Biochemist: Let's start with the two proteins. The target is a 2Fe-2S iron-sulfur cluster binding domain-containing protein from Actinomycetes, and the binder is a 66-residue minibinder.

Target sequence: MAIVTVDPSGEEIYLPADQTVLGGLYAAGYAYTIGCRRGGCGVCKVDLLEGGVTYDHPVADDVLSREERQEGVCLTCRAVPDGDITVRFRSGSLRLVQPLLRSLNEKSRLQAAASAPQPKE

Starting binder sequence: MILRIDGKEYELYYVKPSDEEDIAYYAEIKRDGKTYEAYFTFDGYVYIYDKNGNYTKYSIKDVTLQ

Structure prediction before any mutation:
């Protein structure tokens, strides 16, 4: 399990292992906004501020350049969190489209956090 | 949290993200002292299973929070 924290809003998204950042956003009820600030592939590129990611499939250098990788840019449609991460999206790039899924995600995160401190466990 | 599904109210006692590709969440819900397993799918459905393995399928659009 991993927590993806979305900067600057501070939203925390709870992911199963092997889920991409983008898949976790969809499971939490978000979608990218349509349009004016996105050139398609630009929506998928975000700043990885803390933590690390892995890629299940090779990503070509003309899709995600060596410089972008070194600066901490990640491709959310392919990137799988390796532990907890913090990513920065452009302002207004995400829209909550399924409040029920967001609520389920948040409750699952809180339940995992609340169950941790049992001494006999 | 209370889920209203098809006019019935369930208490949601447990929920976690699922590691199955088609399932977004696994949940345990309760109504009238009986526990059900609920599976929320990425394609927009929830399947509610009783202890015998019988299930009812609903659209997630028809599920509301109380």

How does the starting design sit?

Structural biologist: Mostly through its strands, against two target helices and a nearby loop. The structures and the binding outcomes here are all computed, not measured, so take each effect as a prediction. In the model, binder Tyr25 is the busiest residue: it contacts target Ala27, Leu101, Leu104 and Asn105, and its side chain hydrogen-bonds to Asn105 and to the backbone of Ala27. Binder Leu12 and Val15 lie against the helix around target Lys107, Pro17 meets target Tyr14 and Pro16, and Phe40, Val63 and Leu65 cover target Leu100 and Leu104.

Biochemist: Binder Asp19 is on strand 2, near the target's Pro16–Gln19 loop, without a steady contact. What does p.Asp19Thr do?

Structural biologist: Computed binding stays level, so the starting design remains the template. Thr19 does settle against target Pro16, where Asp19 has no lasting partner. One small contact at the rim is perhaps too little to matter.

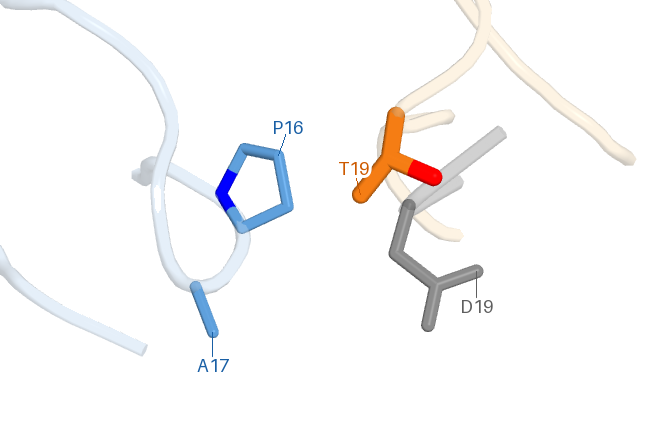
Close-up of p.Asp19Thr near target Pro16 and Ala17, with the old side chain in gray, the new one in orange and the target's residues in blue. Only one of the repeated predictions is pictured each time, with dashes for its possible hydrogen bonds; the discussion ignores those that don't recur across predictions.

Biochemist: Next is p.Ser18Val + p.Phe42Met, one mutation on strand 2 and one in a loop against target Ala27.

Structural biologist: This design scores above the template and replaces it, so Val18 and Met42 are carried forward. Their own contacts hardly change: residue 18 only grazes target Pro16, and residue 42 stays on Ala27. The gains are nearby, where binder Phe40 and Ile60 now touch target Leu100. The contacts don't show which mutation matters.

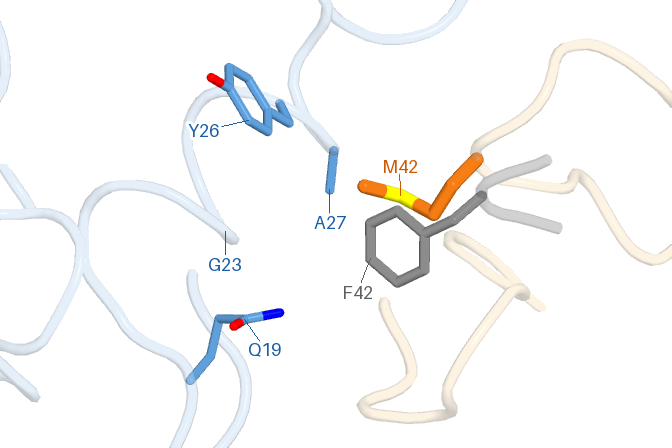
Close-up of p.Phe42Met near target Gln19, Gly23, Tyr26 and Ala27.

Biochemist: Now four mutations along strand 2: p.Tyr13Trp + p.Tyr14Ser + p.Val15Phe + p.Val18Phe.

Structural biologist: Computed binding goes down sharply, and the template stands. The prediction doesn't settle on a way of docking this design, so there are no new contacts to read. In the template, Val15 lies against target Leu104, Lys107 and Ser108, and its backbone hydrogen-bonds to Gln111. Three larger aromatic side chains may be too bulky for this strand, but the mutations aren't separated.

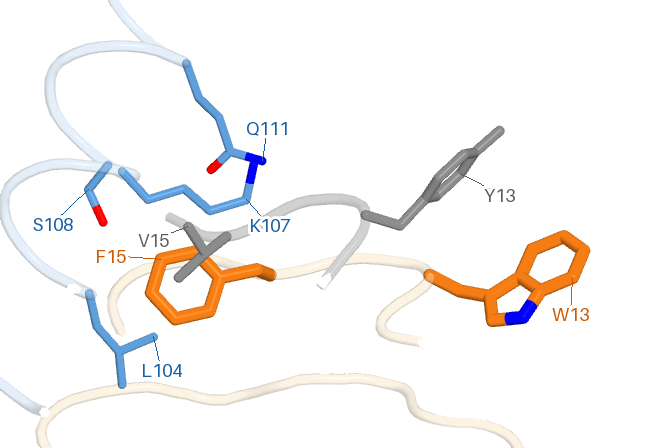
Close-up of p.Val15Phe and p.Tyr13Trp near target Leu104, Lys107, Ser108 and Gln111.

Biochemist: What about p.Leu12Ala + p.Lys16Leu + p.Asp19Glu + p.Val63Ala?

Structural biologist: It scores below the template, which stays. Ala12 and Ala63 only brush target Lys107 and Leu100, which Leu12 and Val63 cover properly. Leu16 touches nothing steadily, while Glu19 reaches target Pro16, Asp18 and Gln19. Lost greasy surface at positions 12 and 63 is a likely reason, though all four mutations arrive together.

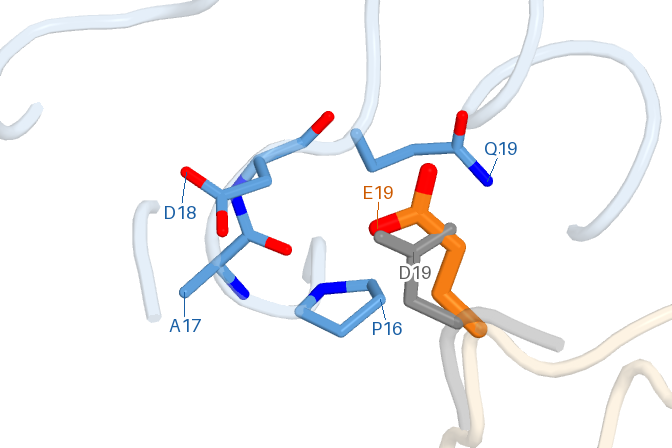
Close-up of p.Asp19Glu near target Pro16, Ala17, Asp18 and Gln19.

Biochemist: Then p.Lys16Gln + p.Ile60Phe, with residue 16 on strand 2 by target Ser108 and residue 60 in a loop against Leu100.

Structural biologist: Computed binding goes up, and both mutations join the template. Gln16 still just grazes Ser108. Phe60 keeps target Leu100 and adds Gln98 and Leu101, while binder Leu65 gains Leu104. The backbone hydrogen bond from binder Tyr13 to Gln111 disappears. The larger aromatic ring at position 60 plausibly helps by covering more of the leucines.

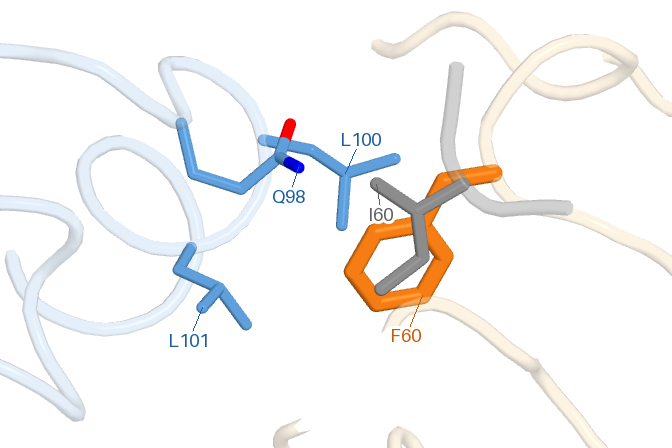
Close-up of p.Ile60Phe near target Gln98, Leu100 and Leu101.

Biochemist: And p.Tyr13Ile + p.Leu65Met, on strands 2 and 7?

Structural biologist: No real change, so neither mutation is kept. Ile13 sits loosely by target Gln111, much as Tyr13 does. Met65 holds Leu100 and swaps Leu104 for Ser103. Binder Tyr14 gains Gln111 while Leu12 loses Lys107, so gains and losses may simply offset each other.

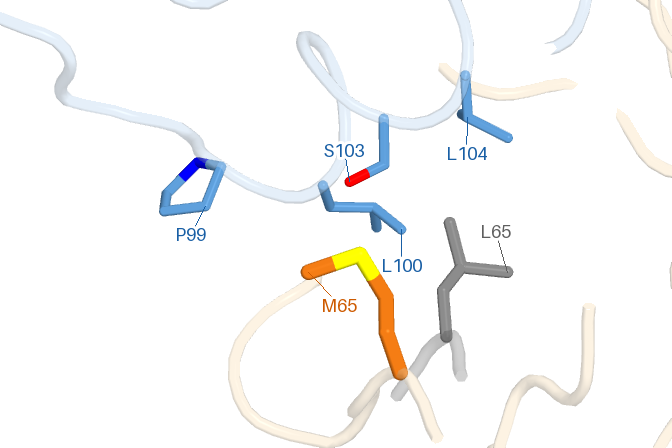
Close-up of p.Leu65Met near target Pro99, Leu100, Ser103 and Leu104.

Biochemist: Next, p.Tyr13Asp + p.Pro17Val + p.Tyr25Ser + p.Met42Ser.

Structural biologist: This one falls far below the template, which is unchanged. Ser25 touches only target Leu104, so Tyr25's hydrogen bonds and its contacts with Ala27, Leu101 and Asn105 are gone. Val17 gives up Tyr14 and Ser108 but reaches Asn105, and Ser42 moves from Ala27 to Tyr26. Losing the tyrosine's ring and hydroxyl is a reasonable suspect, though not an isolated one.

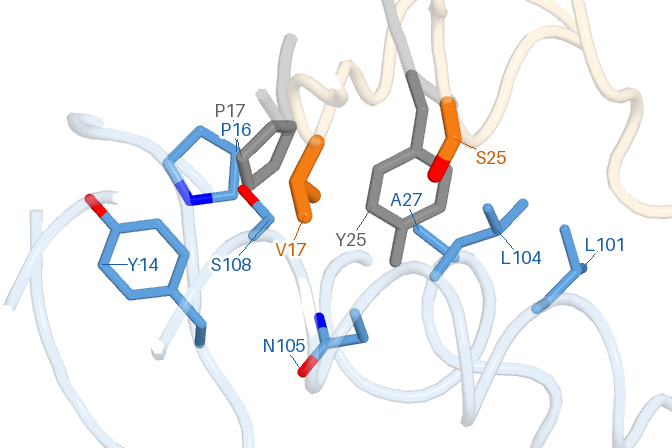
Close-up of p.Tyr25Ser and p.Pro17Val near target Tyr14, Pro16, Ala27, Leu101, Leu104, Asn105 and Ser108.

Biochemist: Back to strand 2 for a single mutation, p.Asp19Lys. Asp19 now rests on target Pro16.

Structural biologist: Computed binding goes up, and Lys19 enters the template. It keeps Pro16 and adds target Asp18 and Gln19. The likely reason is charge: a positive lysine suits the negative Asp18 better than another acid does. Nothing else is mutated, so the gain belongs to this mutation.

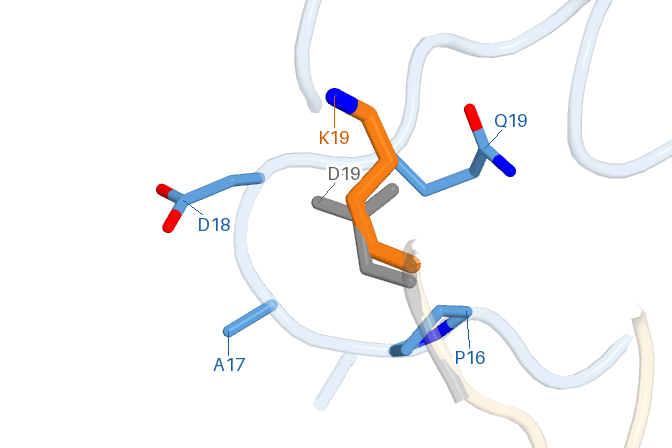
Close-up of p.Asp19Lys near target Pro16, Ala17, Asp18 and Gln19.

Biochemist: How does p.Leu12Met + p.Gln16Glu fare, with both residues on strand 2?

Structural biologist: Far below the template, so neither mutation is kept. No dependable docked arrangement emerges. In the template, Leu12 lies against target Lys107, and Gln16 lightly touches Met1 and Ser108. Nothing in those contacts explains so large a drop, or says which mutation is responsible.

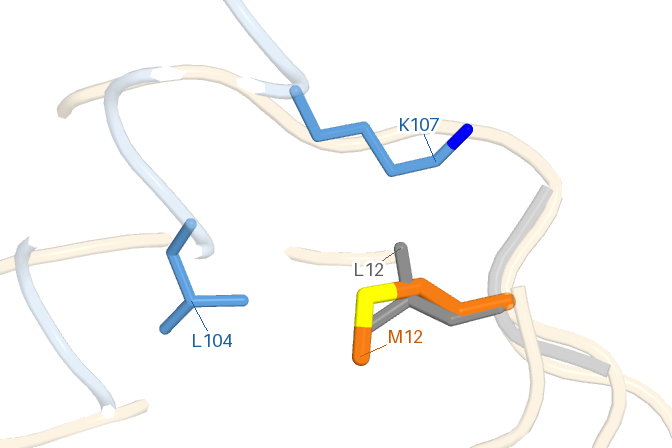
Close-up of p.Leu12Met, laid onto the earlier design's pose, near target Leu104 and Lys107.

Biochemist: Then p.Val18Ser + p.Ala24Val. Residue 24 is on strand 3, against target Ala27.

Structural biologist: Computed binding drops a long way, and the template holds. Val24 keeps Ala27, but Ser18 loses even the light touch on Pro16, and neighbouring Lys19 lets go of target Asp18 and Gln19. That loss beside position 18 may contribute; the pair doesn't tell us which mutation drives it.

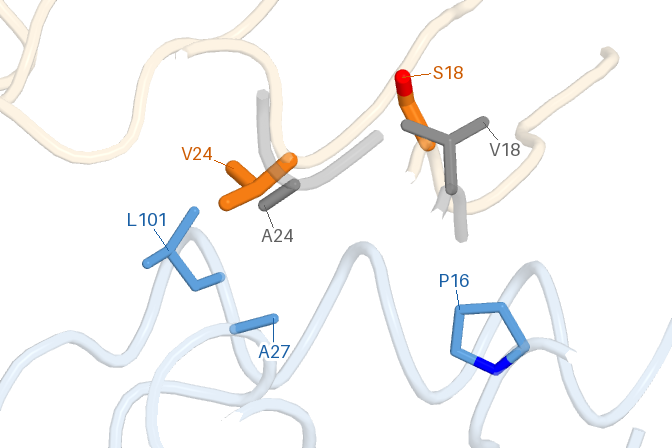
Close-up of p.Ala24Val and p.Val18Ser near target Pro16, Ala27 and Leu101.

Biochemist: What of p.Gln16Glu + p.Met42Ile?

Structural biologist: It scores level with the template, so Gln16 and Met42 stay. Glu16 keeps a faint contact with target Ser108 but not with Met1. Ile42 sits more loosely on Ala27 and brushes Leu101. Both are greasy side chains, which may be why the swap at 42 costs so little.

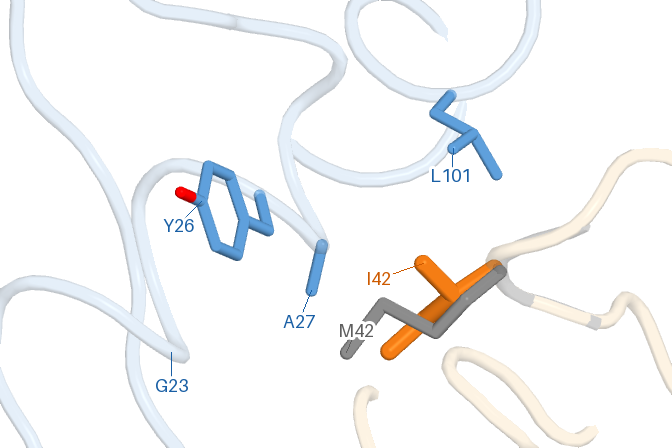
Close-up of p.Met42Ile near target Gly23, Tyr26, Ala27 and Leu101.

Biochemist: And p.Leu12Met + p.Thr35Asp? Thr35 is on strand 4, away from the target.

Structural biologist: Computed binding falls steeply, and the template is kept. Again the model finds no docked position it can trust. Leu12's contact with target Lys107 is the only one at stake in the template, since Thr35 has none. The contacts don't explain the size of the fall.

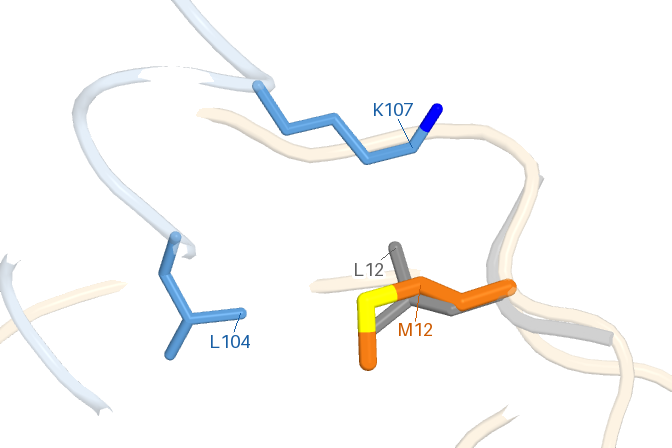
Close-up of p.Leu12Met, laid onto the earlier design's pose, near target Leu104 and Lys107.

Biochemist: Now p.Val18Ser by itself.

Structural biologist: It scores below the template, so Val18 stays. Here the mutation is isolated, and the model plainly prefers valine. Yet both side chains barely reach target Pro16. The visible losses are next door: Lys19 drops Asp18 and Gln19, and Ala24 drops Ala27. Why serine causes this isn't clear from the contacts.

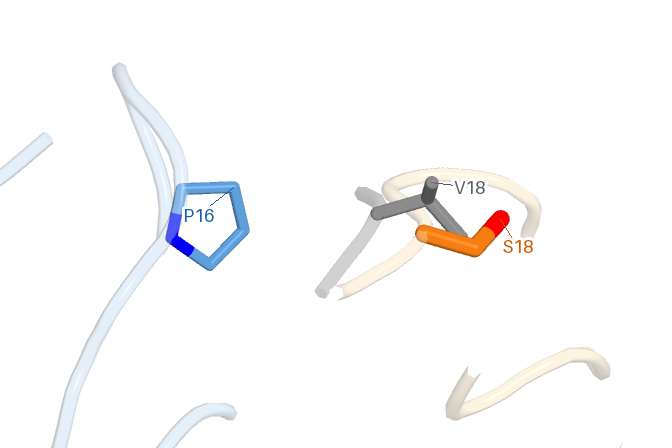
Close-up of p.Val18Ser near target Pro16.

Biochemist: Next, p.Pro17Val + p.Phe40Met + p.Val63Asp + p.Leu65Glu, spread over strands 2, 4 and 7.

Structural biologist: Far below the template, which stays. The design has no reliable docked structure. In the template, Pro17 touches target Met1, Tyr14 and Pro16, while Phe40, Val63 and Leu65 cover Leu100, with Phe40 and Leu65 also on Leu104. Putting two acids against those leucines is a probable cause, though four mutations change at once.

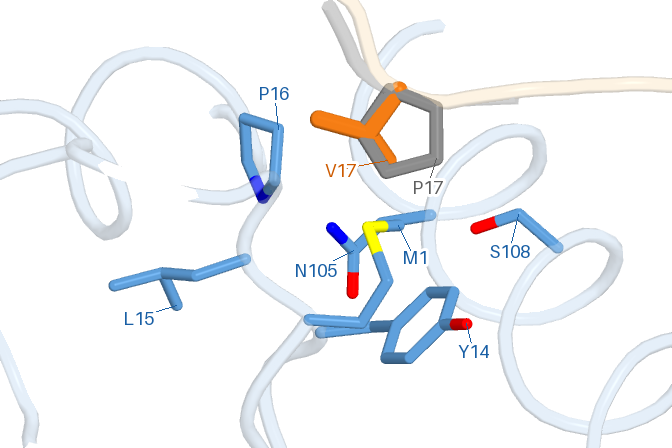
Close-up of p.Pro17Val, laid onto the earlier design's pose, near target Met1, Tyr14, Leu15, Pro16, Asn105 and Ser108.

Biochemist: How about p.Lys19Leu + p.Tyr25Glu + p.Met42Ser + p.Leu65Ile?

Structural biologist: Computed binding collapses, and nothing is carried over. Once more there is no trustworthy pose. At stake are Lys19's contacts with target Asp18 and Gln19, Tyr25's contacts and hydrogen bonds, Met42 on Ala27, and Leu65 on Leu100 and Leu104. Glutamate lacks tyrosine's aromatic ring, a plausible part of the problem, but the blame can't be divided.

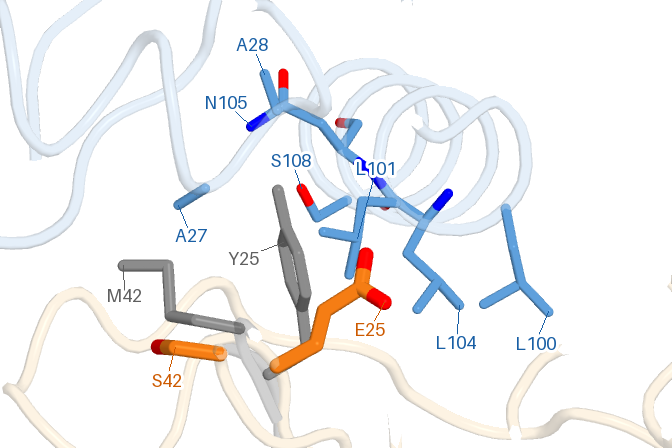
Close-up of p.Tyr25Glu and p.Met42Ser, laid onto the earlier design's pose, near target Ala27, Ala28, Leu100, Leu101, Leu104, Asn105 and Ser108.

Biochemist: Then p.Pro17Thr + p.Val18Tyr, neighbours on strand 2.

Structural biologist: Well below the template, so Pro17 and Val18 remain. Thr17 keeps target Tyr14 and Pro16 but loses Met1. Tyr18 finds no steady partner, and Lys19 loses Asp18. Tyrosine's bulk may disturb this edge, though the two mutations aren't tested apart.

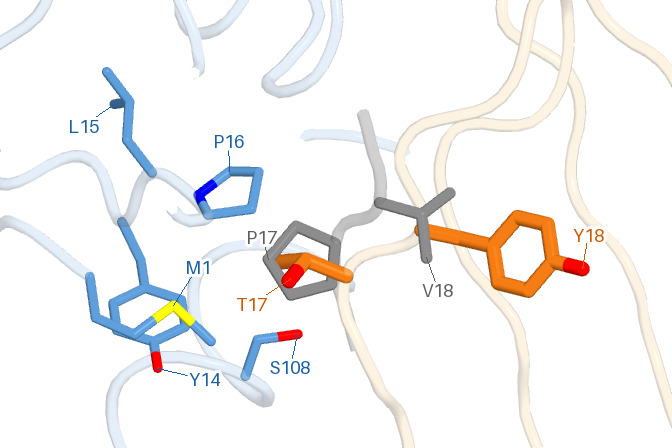
Close-up of p.Pro17Thr and p.Val18Tyr near target Met1, Tyr14, Leu15, Pro16 and Ser108.

Biochemist: What does p.Lys30Arg do on strand 3?

Structural biologist: Nothing noticeable; the score is level and Lys30 stays. Neither side chain has a steady target contact, and both are positively charged, so a flat result makes sense.

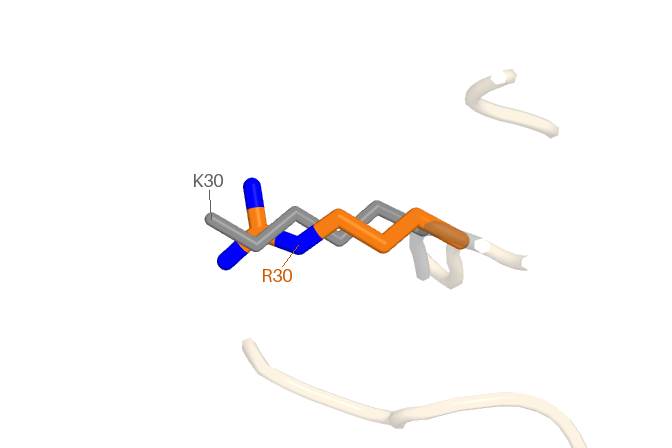
Close-up of p.Lys30Arg, with no target residue close enough to be drawn.

Biochemist: Now p.Met1Gly + p.Leu12Met + p.Ala24Val + p.Met42Ile.

Structural biologist: Computed binding goes up, and all four mutations enter the template. Met12 holds target Lys107 and adds Leu104. Val24 keeps Ala27, Ile42 shifts from Ala27 to Tyr26, and Gly1 barely meets Lys107. Binder Leu65 trades Leu100 for Ser103 and Lys107, the backbone of Gln66 hydrogen-bonds to Lys107, and Val15 loses Leu104. The fuller contact around Lys107 may help, but no single mutation earns the credit.

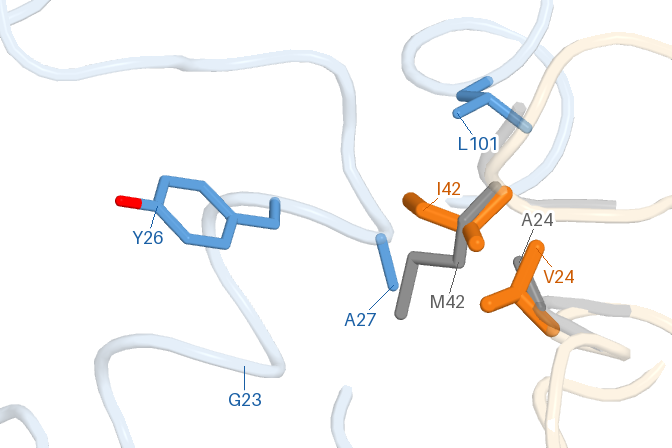
Close-up of p.Met42Ile and p.Ala24Val near target Gly23, Tyr26, Ala27 and Leu101.

Biochemist: So which design is the overall best?

Structural biologist: That last one. It scores far above the starting design, and its predicted interface is confident.

Final binder sequence: GILRIDGKEYEMYYVQPVKEEDIVYYAEIKRDGKTYEAYFTIDGYVYIYDKNGNYTKYSFKDVTLQ

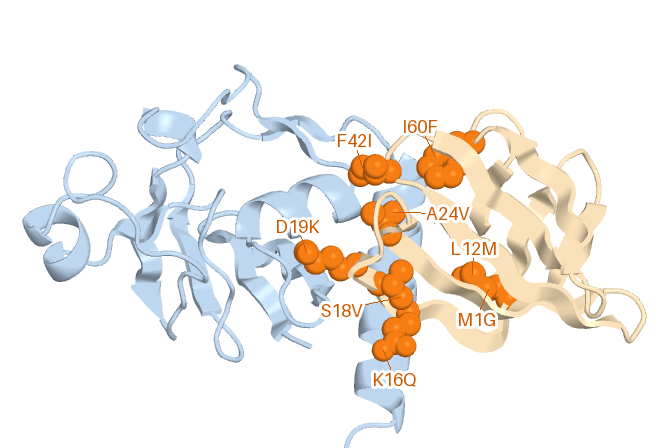
The whole final complex, with the target in pale blue, the binder in pale orange and the side chains that differ from the start as orange spheres.

Biochemist: What does this target want from a binder, then?

Structural biologist: The predictions favor a greasy face with a tyrosine in it and a positive charge at one edge. Tyr25 is the centre, contacting target Ala27, Leu101, Leu104 and Asn105; serine and glutamate there appear only in designs that fall far, always with other mutations. Around target Leu100 and Leu104, keep Phe40, Phe60, Val63 and Leu65 greasy. Methionine at 65 looks tolerable, while acids at 63 and 65 are best avoided.

Biochemist: And strand 2?

Structural biologist: The clearest evidence is there, because two mutations are tested alone: lysine beats aspartate at 19, beside target Asp18, and valine beats serine at 18. Keep Pro17, since valine and threonine appear only in poor combinations, and keep Val15 against Lys107 and Ser108. Position 12 wants a greasy side chain long enough to reach Lys107, but methionine there both fails and succeeds depending on its partners, so test it in context.

Biochemist: Where is there freedom?

Structural biologist: Position 42 accepts methionine or isoleucine, though serine occurs only in designs that do badly. Position 30 tolerates arginine for lysine, as it lies away from the target. Whether any of these designs really binds is still unknown.